Designing an antibody against a plant MIF-like protein

The binder covers a patch of short helices and loops on a macrophage migration inhibitory factor-like protein from the Pentapetalae, a group of flowering plants. The patch includes both ends of the target chain and mixes hydrophobic side chains with exposed backbone. The binder is an antibody Fv, with a heavy and a light variable domain. All structures here are computed, and every reported change in binding is a prediction rather than a measurement.

Target: MPCLNISTNVSLEGVDTSSILSEATSTVAKIIGKPESYVMIVLKGSVPISFGGTEQPAAYGELVSIGGLNPDVNKKLSASIATILESKLKVPKSRYFLKFYDAKASDLTS

Starting design: VH: EVQLQQSGPELVKPGASVKISCKASGYTFTKFPMNWVKQSHGKNLEWIGLIRPYDDKTRYNQKFKGKATLTVDKSSRTAYMELLSLTSEDSAVYYCARESELDPIFAVWGAGTTVTVSS VL: DIQMTQTTSSLSASLGDRVTISCRASQDIRDYLHWYQQKPDGTVNLLIFYSDELNSGVPSRFSGSGSGTDYSLTISNLEQEDIATYFCQQWFGDSATFGGGTKLEIK

Backbone model:
């Protein structure tokens, strides 16, 4: 059950969010090796963010997964999501972080 | 308590079809995919495919495309598998299995339905 | 397709023994490996998921280990109720495949 939660200070007004959600879903599923039906993407726009003393476009993400995370996978995920956010939301890759949480099944419930 | 109640044994002739059922109780039926697994000769387990009751989307093991058809009836909380053009190779025990809460793991199994194909 | 191999098809042991059942994948499955117990009456139970996580209600004498392509199920202090066939199963990506099973008999 991978869940990617992204917050950005960029406005989502007029943005094709379905395209972002779809591309992020496919990317996470392929890299982690789990079916898309188990992937959740949460995208929050217009969130106040300061990074390095400026409010220029930025994003912060968290990815929770029950297994399937390691340094190589995490690097690929971070790079691929950064590319999506840059192309779709104009967030520079240098102003984006992704934190990874390797969860136990007992830590998550619905 | 989560339970999967499968239909009884089937004795069928070659060339016929058969439809077996798996009735779910004790959970929200539309929340979880239902999987089907074939066991040949009391040994080999093979994943047949799954169906999502929410939207009827299916995914099949390539080996069983054209052989198995998966459906659900949401009102009766029942999953079905139909096997077509039966041969002796289809004689097996067939299990339904519900996935775990969050991941594609077969957490709850039915008791199995024996299908015997004989002339 | 990812092939799962359990080279030991049958295993005999005594009550109180420790046994280890092996499972090998044809490629790295990144710990997407689960263990099932099938009792003689056909009842199937999930024991271990993601290589080493014990399912709720499963006795602590069951444990799993391994990574990459090589995985193991260990049963310590064997009991009569452990007479069963044990299957490994992977679900890396879009489809599941099972090992051939290891039948455990107790002398």
């Amino acid at each position: 059950m991978p869940c990617l939660n992204i917050s950005t200070n960029v406005s989502l007004e007029g943005v094709d969010t379905s395209s972002i959600l779809s591309e992020a879903t496919s990317t996470v599923a392929k890299i982690i090796g789990k079916p898309e039906s188990y992937v959740m993407i949460v995208l929050k726009g217009s969130v106040p963010i300061s990074f390095g003393g400026t409010e220029q476009p930025a994003a912060y993400g968290e990815l929770v997964s029950i297994g399937g995370l390691n340094p190589d996978v995490n690097k690929k995920l971070s790079a691929s999501i950064a590319t999506i956010l840059e192309s779709k939301l104009k967030v520079p890759k240098s102003r984006y972080f992704l934190k990874f949480y390797d969860a136990k099944a007992s830590d998550l419930t619905s | 308590e989560v339970q999967l109640q499968q239909s009884g044994p089937e004795l069928v002739k070659p060339g016929a079809s058969v439809k077996i059922s798996c009735k779910a109780s004790g959970y929200t039926f539309t929340k979880f995919p239902m999987n089907w697994v074939k066991q040949s000769h009391g040994k080999n387990l093979e994943w047949i495919g799954l169906i999502r009751p929410y939207d009827d989307k299916t995914r099949y093991n390539q080996k069983f495309k054209g052989k198995a058809t998966l459906t659900v009836d949401k009102s009766s909380r029942t999953a079905y598998m139909e096997l077509l053009s039966l041969t002796s190779e289809d004689s097996a025990v067939y299990y339904c299995a519900r996935e775990s809460e969050l991941d594609p793991i077969f957490a709850v199994w039915g008791a199995g339905t024996t299908v015997t194909v004989s002339s | 397709d990812i092939q799962m191999t359990q080279t030991t098809s049958s295993l005999s042991a005594s009550l109180g023994d420790r046994v280890t059942i092996s499972c090998r994948a044809s490629q790295d499955i990144r710990d997407y490996l689960h263990w099932y117990q099938q009792k003689p009456d056909g009842t199937v139970n999930l024991l271990i998921f993601y290589s080493d996580e014990l399912n709720s209600g499963v006795p602590s004498r069951f444990s799993g280990s391994g990574s990459g392509t090589d995985y193991s199920l260990t049963i310590s202090n064997l009991e009569q109720e452990d007479i069963a066939t044990y299957f490994c199963q992977q679900w890396f990506g879009d489809s599941a495949t099972f090992g051939g099973g290891t039948k455990l008999e107790i002398k």

Numbering is sequential along each chain. Binder residues are marked heavy or light; the others belong to the target.

At the start, the heavy CDR-H3 loop reaches target Met1, Lys34, Pro35, Tyr38, Ile66 and the tail from Leu108 to Ser110. The light chain lies along Ile31 to Lys34 and also meets Ile66, Gly68, Val73 and Ala105. Each design is made from the best design so far and compared with it.

1. What happens with heavy R52T + D103L and light R30H? Prediction: the modelled interface deteriorates sharply. No reliable pose emerges, so only the old contacts are known. Heavy Asp103 forms a salt bridge with Lys34 and a hydrogen bond to the Met1 backbone, neither of which a leucine side chain can make. Light Arg30 bonds to the backbone of Ile31 and Ile32, while heavy Arg52 only grazes Ser37. The blame cannot be divided.

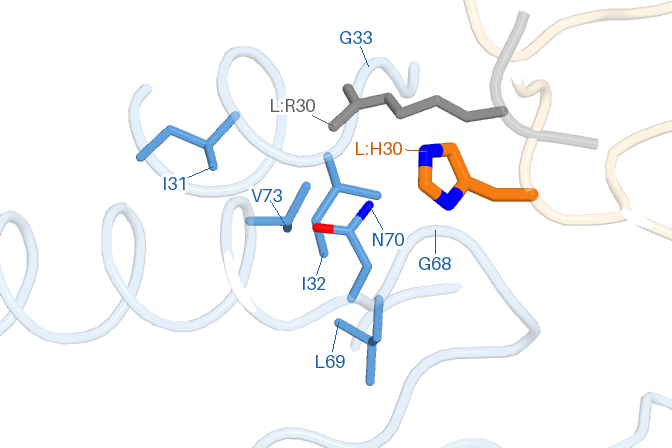
Light R30H near Ile31, Ile32 and Val73, with the old side chain gray, the new one orange and target residues blue. Each close-up shows one of several predicted models, with close polar atoms joined by dashes; the text counts only contacts that most of the models share.

2. How does heavy D103I with light R30G + F92Y fare? Prediction: the interface deteriorates greatly, and the binder cannot be placed with confidence. Isoleucine removes the charge facing Lys34, and glycine removes the side chain reaching Ile31 and Ile32. Light Phe92, which rests against Gly33, gains a hydroxyl. Any of these could contribute.

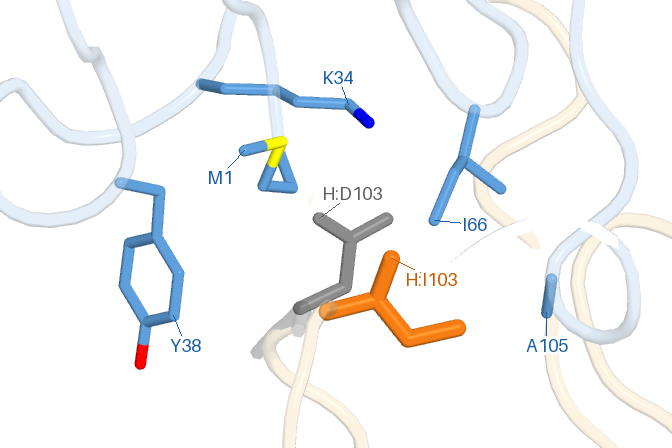
Heavy D103I, laid onto the earlier pose, near Met1, Lys34 and Ile66.

3. What about heavy L102F + D103I and light F92Y? Prediction: a large deterioration, with no dependable pose. Heavy Leu102 nestles among Met1, Ile66, Leu108 and Thr109, where a rigid ring may fit poorly. But the other two substitutions also appear in design 2, so the phenylalanine need not be responsible.

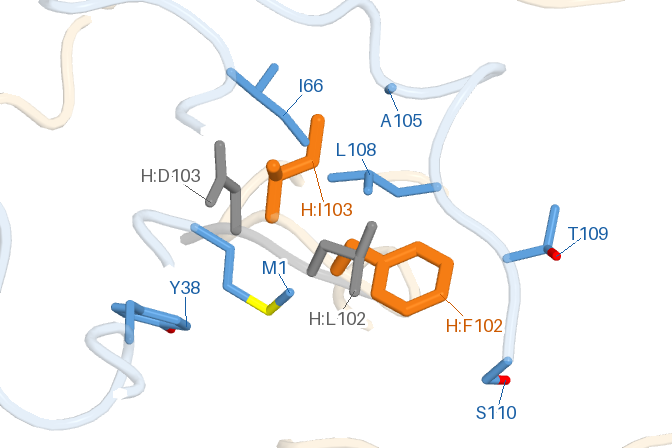
Heavy L102F + D103I near Met1, Ile66, Leu108 and Thr109.

4. What comes of heavy D103Q and light R30Q + D52H? Prediction: the modelled interface is far worse, and its geometry uncertain. Glutamine can form hydrogen bonds, but it lacks both the charge of heavy Asp103 and the reach of light Arg30. Light Asp52, in CDR-L2, has no lasting target contact to lose.

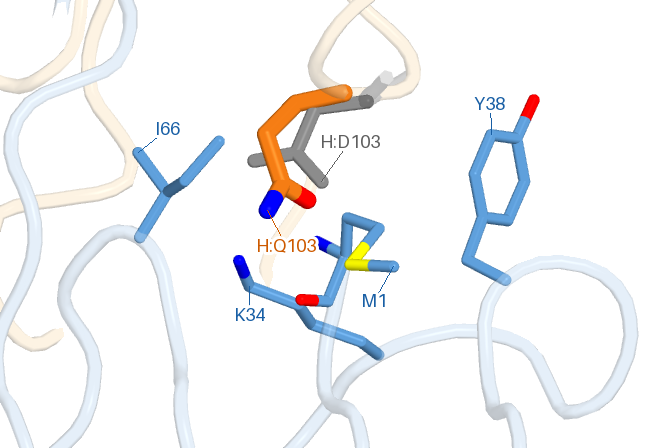
Heavy D103Q, laid onto the earlier pose, near Met1, Lys34 and Ile66.

5. What does light Y32L + Y50R do? Prediction: the interface deteriorates severely, leaving no trustworthy pose. Light Tyr32 lies against Ile32, Gly33, Lys34 and Gly68 and bonds to the Ile32 backbone. Light Tyr50 bonds to Lys34 and touches Ile66. Losing both rings plausibly removes much of the light chain's fit, and the new arginine may repel Lys34.

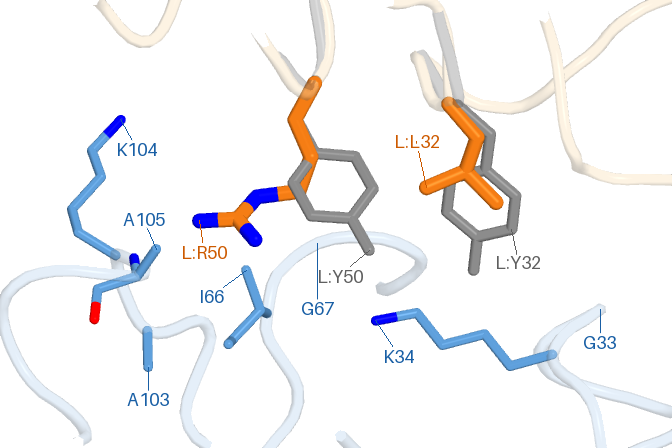
Light Y32L + Y50R, laid onto the earlier pose, near Gly33, Lys34 and Ile66.

6. How does the interface respond to heavy D103M and light W91Y + F92L? Prediction: it improves, and all three substitutions are carried forward. Heavy Met103 gives up the aspartate's bonds to Lys34 and Met1 but stays against Ile66. Its backbone now bonds to Tyr38, as does that of heavy Ser100. Light Tyr50 gains contact with Gly67, while heavy Glu101 loses its bonds to Thr109 and the Ser110 backbone. In CDR-L3, light Tyr91 and Leu92 only skim the target. A flexible, nonpolar side chain may suit Ile66, though no substitution is isolated. The salt bridge is evidently dispensable.

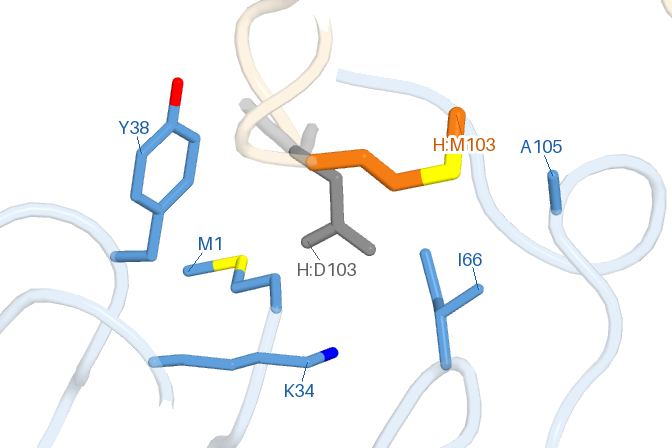
Heavy D103M near Met1, Lys34, Tyr38 and Ile66.

7. What follows from heavy P104N and light E53R? Prediction: a steep deterioration, with no convincing pose. Heavy Pro104 sits against Pro35 and Tyr38, and its ring probably also stiffens CDR-H3; asparagine is polar and more flexible. Light Glu53 only brushes target Lys104, but an arginine there would bring like charges together. Either could matter.

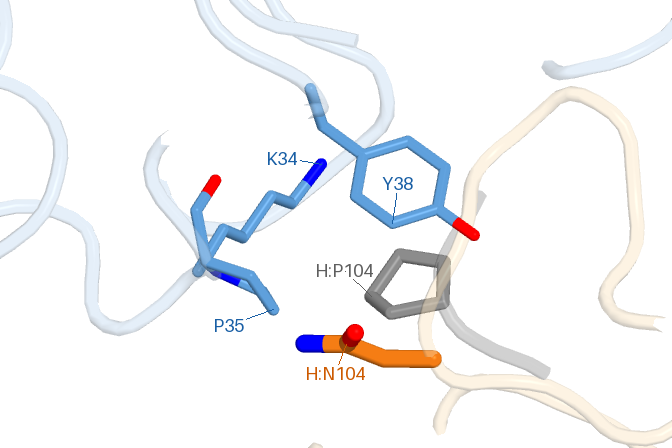
Heavy P104N, laid onto the earlier pose, near Lys34, Pro35 and Tyr38.

8. What is the effect of heavy R52Q + L102Y and light L92S? Prediction: the modelled interface deteriorates badly, and the pose is unresolved. Heavy Arg52 and light Leu92 have only glancing contacts. Heavy Leu102 fills the space among Met1, Ile66, Leu108 and Thr109 and now shares a backbone hydrogen bond with Met1. That makes the bulky tyrosine the likeliest cause, though unproven.

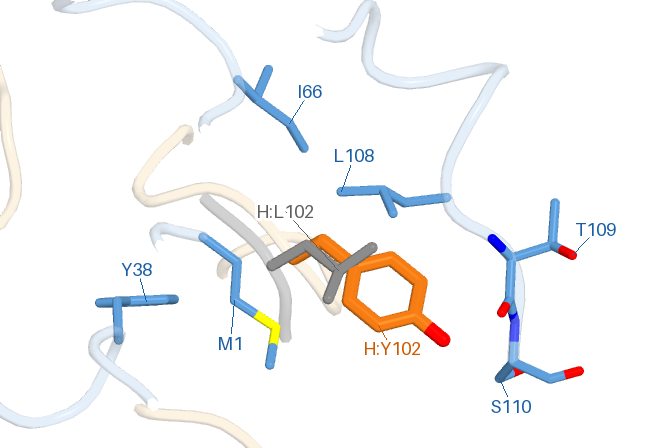
Heavy L102Y near Met1, Ile66, Leu108 and Thr109.

9. Where do heavy E101K + L102T and light R30K lead? Prediction: to a much poorer interface, without a credible pose. The charge reverses at heavy Glu101, which bonds to Ser110, and heavy Leu102 becomes smaller and more polar. Lysine keeps the charge of light Arg30 but lacks its broad guanidinium group, which suits neighbouring backbone carbonyls. The effects cannot be separated.

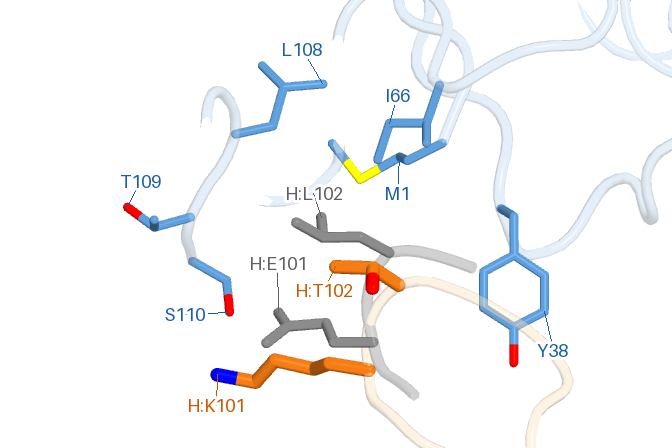
Heavy E101K + L102T near Met1, Ile66, Leu108 and Ser110.

10. What happens with heavy L102I and light Y50T + L92Q? Prediction: again the deterioration is large and the binder's placement unclear. Isoleucine is as hydrophobic as leucine but branches closer to the backbone, so shape may matter at heavy 102. However, light Tyr50 also loses the ring that meets Gly67, and light Leu92 turns polar beside Gly33.

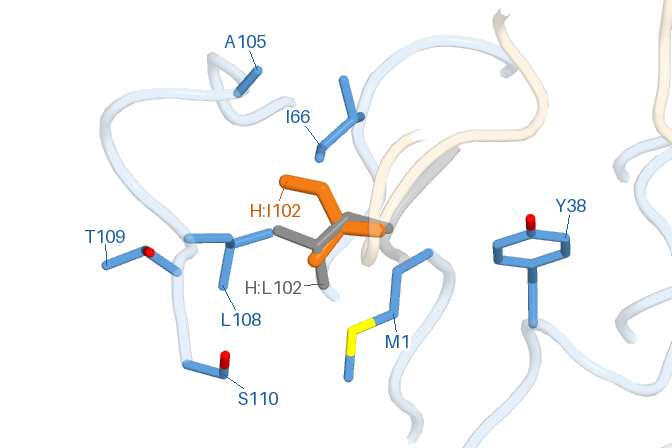
Heavy L102I near Met1, Ile66, Leu108 and Thr109.

11. What does light D31R do by itself? Prediction: the modelled interface improves, and the substitution is kept. Neither the aspartate nor the arginine at this CDR-L1 position holds a consistent contact with the target, so direct contacts do not explain the gain. An effect on loop shape or longer-range electrostatics is possible.

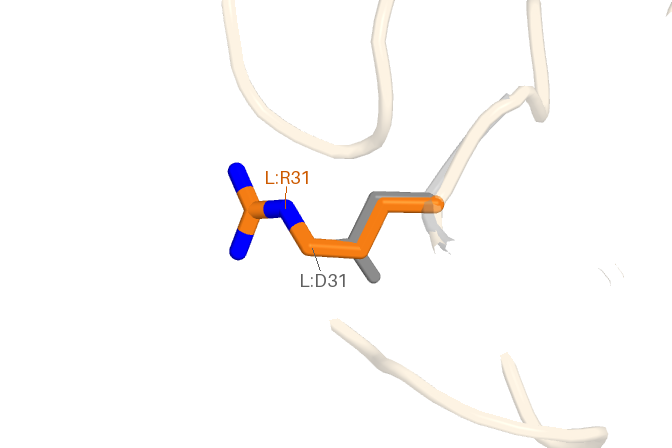
Light D31R, with no target residue close enough to be drawn.

12. And light L92T? Prediction: the interface deteriorates. In the best design so far, light Leu92 sits against Gly33, whereas threonine only skims Gly33, Lys34 and Pro35. Light Gly93 loses its backbone bond with Gly33, and light Tyr32 its close fit to Ile32, although light Glu53 gains contact with Lys104. The larger, nonpolar leucine probably helps seat these loops.

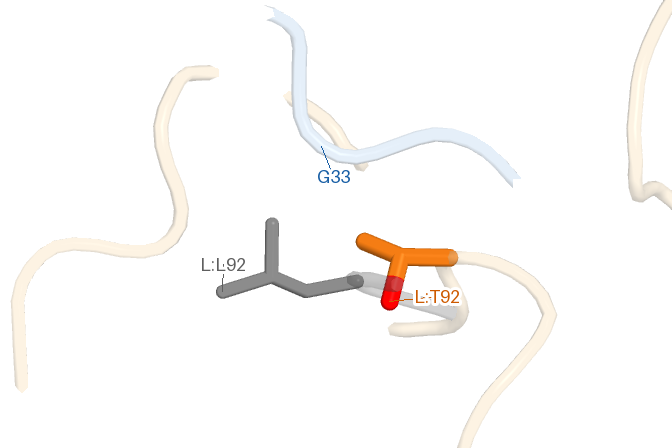
Light L92T beside Gly33.

13. How does heavy M103Q fare? Prediction: the modelled interface gets worse. Glutamine still touches Ile66, but the backbone bonds from heavy 100 and 103 to Tyr38 disappear. So do the contacts of heavy Leu102 with Ile66 and light Tyr50 with Gly67. New contacts from heavy Lys31 to Ser110 and heavy Arg59 to Pro35 do not compensate. Since the two side chains are similar in length, polarity is the likely problem.

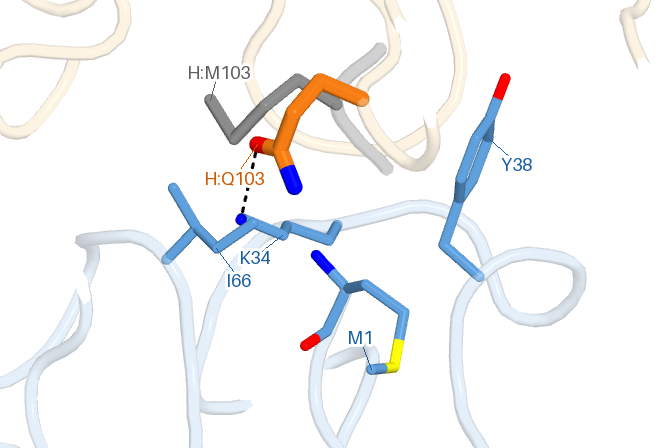
Heavy M103Q near Lys34, Tyr38 and Ile66.

14. What comes of heavy S100G + E101Q and light A96I? Prediction: an improved interface, and this becomes the best design so far. Heavy Gly100 keeps the backbone bond to Tyr38, heavy Gln101 keeps the contacts with Ser110, and light Ile96, like alanine, has no stable target contact. Heavy Pro104 gains contact with Lys34, while light Leu92 eases off Gly33. The loops may settle differently, but the contacts single out no substitution.

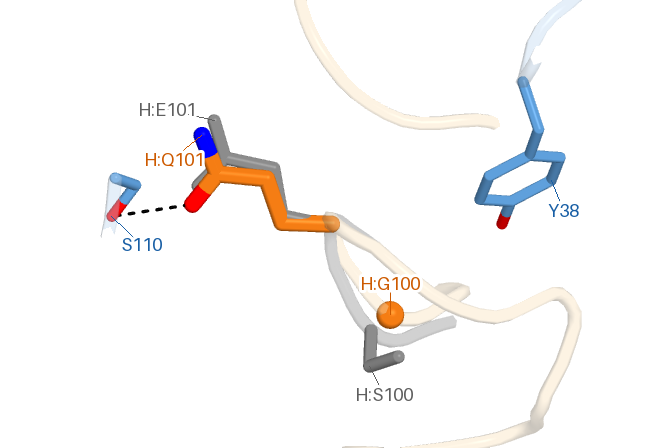
Heavy S100G + E101Q near Tyr38 and Ser110.

15. What is the effect of light Y32N? Prediction: the modelled interface deteriorates dramatically. Light Tyr32 bonds to the Ile32 backbone and covers Ile32, Gly33 and Lys34; asparagine merely grazes Lys34. Heavy Pro104 also loses contact with Lys34, and a salt bridge that has formed between light Glu53 and Lys104 breaks. Asparagine is probably too short to replace either the ring or its hydroxyl, consistent with design 5.

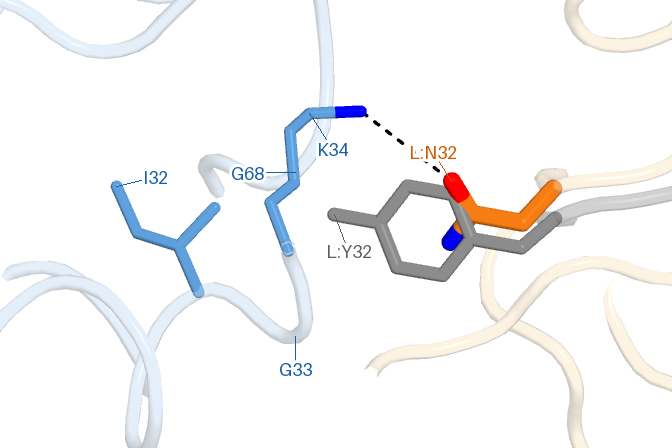
Light Y32N near Ile32, Gly33, Lys34 and Gly68.

16. What about heavy Q101P + M103F? Prediction: the interface improves, and both substitutions are retained. Heavy Phe103 keeps the Ile66 contact and the backbone bond to Tyr38, and also leans against Lys34. Heavy Pro101 gives up the bond to Ser110, but heavy Leu102 gains contact with Thr109 and Ser110. Light Phe49 loses Ala105, and light Glu53 its salt bridge. The ring may suit the hydrocarbon stem of Lys34, and proline may steady the loop; neither is tested alone.

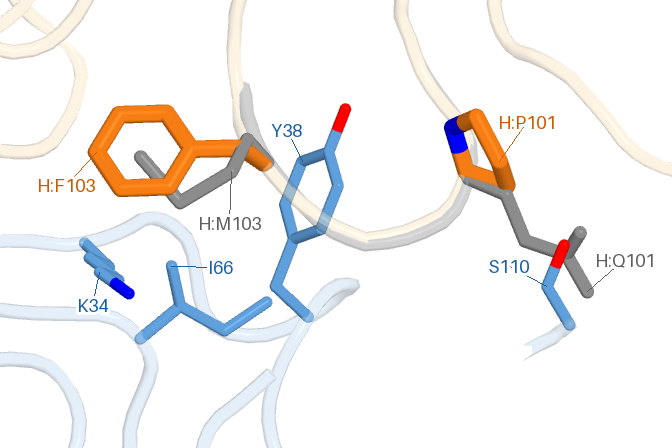
Heavy Q101P + M103F near Lys34, Tyr38, Ile66 and Ser110.

17. What does light R30I do? Prediction: the modelled interface deteriorates. Light Arg30 bonds to the backbone of Ile31 and Ile32, while isoleucine makes only faint contact with Ile32. Although these target residues are hydrophobic, what they offer here is backbone, which seems to call for a long hydrogen-bond donor.

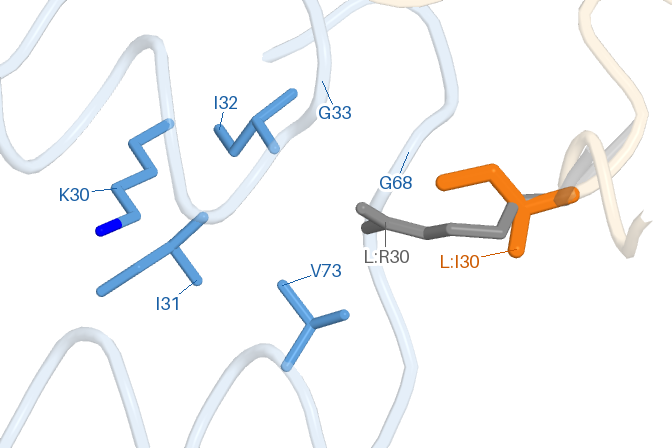
Light R30I near Ile31, Ile32 and Val73.

The best overall is design 16, whose modelled interface is confident and far better than the starting one. Relative to the start, it carries heavy S100G + E101P + D103F and light D31R + W91Y + F92L + A96I.

Final design: VH: EVQLQQSGPELVKPGASVKISCKASGYTFTKFPMNWVKQSHGKNLEWIGLIRPYDDKTRYNQKFKGKATLTVDKSSRTAYMELLSLTSEDSAVYYCAREGPLFPIFAVWGAGTTVTVSS VL: DIQMTQTTSSLSASLGDRVTISCRASQDIRRYLHWYQQKPDGTVNLLIFYSDELNSGVPSRFSGSGSGTDYSLTISNLEQEDIATYFCQQYLGDSITFGGGTKLEIK

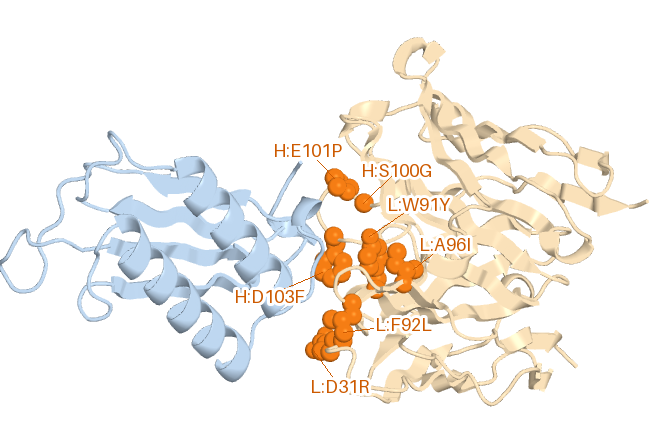
The final complex, with the target pale blue, the binder pale orange and side chains that differ from the start as orange spheres.

So what does this target want? In CDR-H3, the predictions favor a largely nonpolar stretch: heavy Leu102 against Ile66 and the target's tail, methionine or phenylalanine at heavy 103 against Ile66, and heavy Pro104 against Pro35 and Tyr38. Hydrogen bonds hold it in place, from the heavy Glu99 side chain and the backbone at heavy 100 and 103 to Tyr38, and from the heavy Leu102 backbone to Met1.

On the light chain, the predictions favor side chains that suit exposed target backbone: Arg30 donating hydrogen bonds to Ile31 and Ile32, Tyr32 spanning Ile32 to Lys34, and Tyr50 beside Gly67 and Gly68. Light Leu92 and Gly93 complete the fit at Gly33. Arginine is preferred to aspartate at light 31, for reasons the contacts leave open.

The clearest things to avoid, each predicted to hurt on its own, are a small side chain such as asparagine at light 32, isoleucine at light 30, threonine at light 92 and glutamine at heavy 103. Replacements of heavy Leu102, heavy Pro104 and light Tyr50 also fare poorly, as do leucine and isoleucine at heavy 103, but only in combinations, so those warnings are less certain.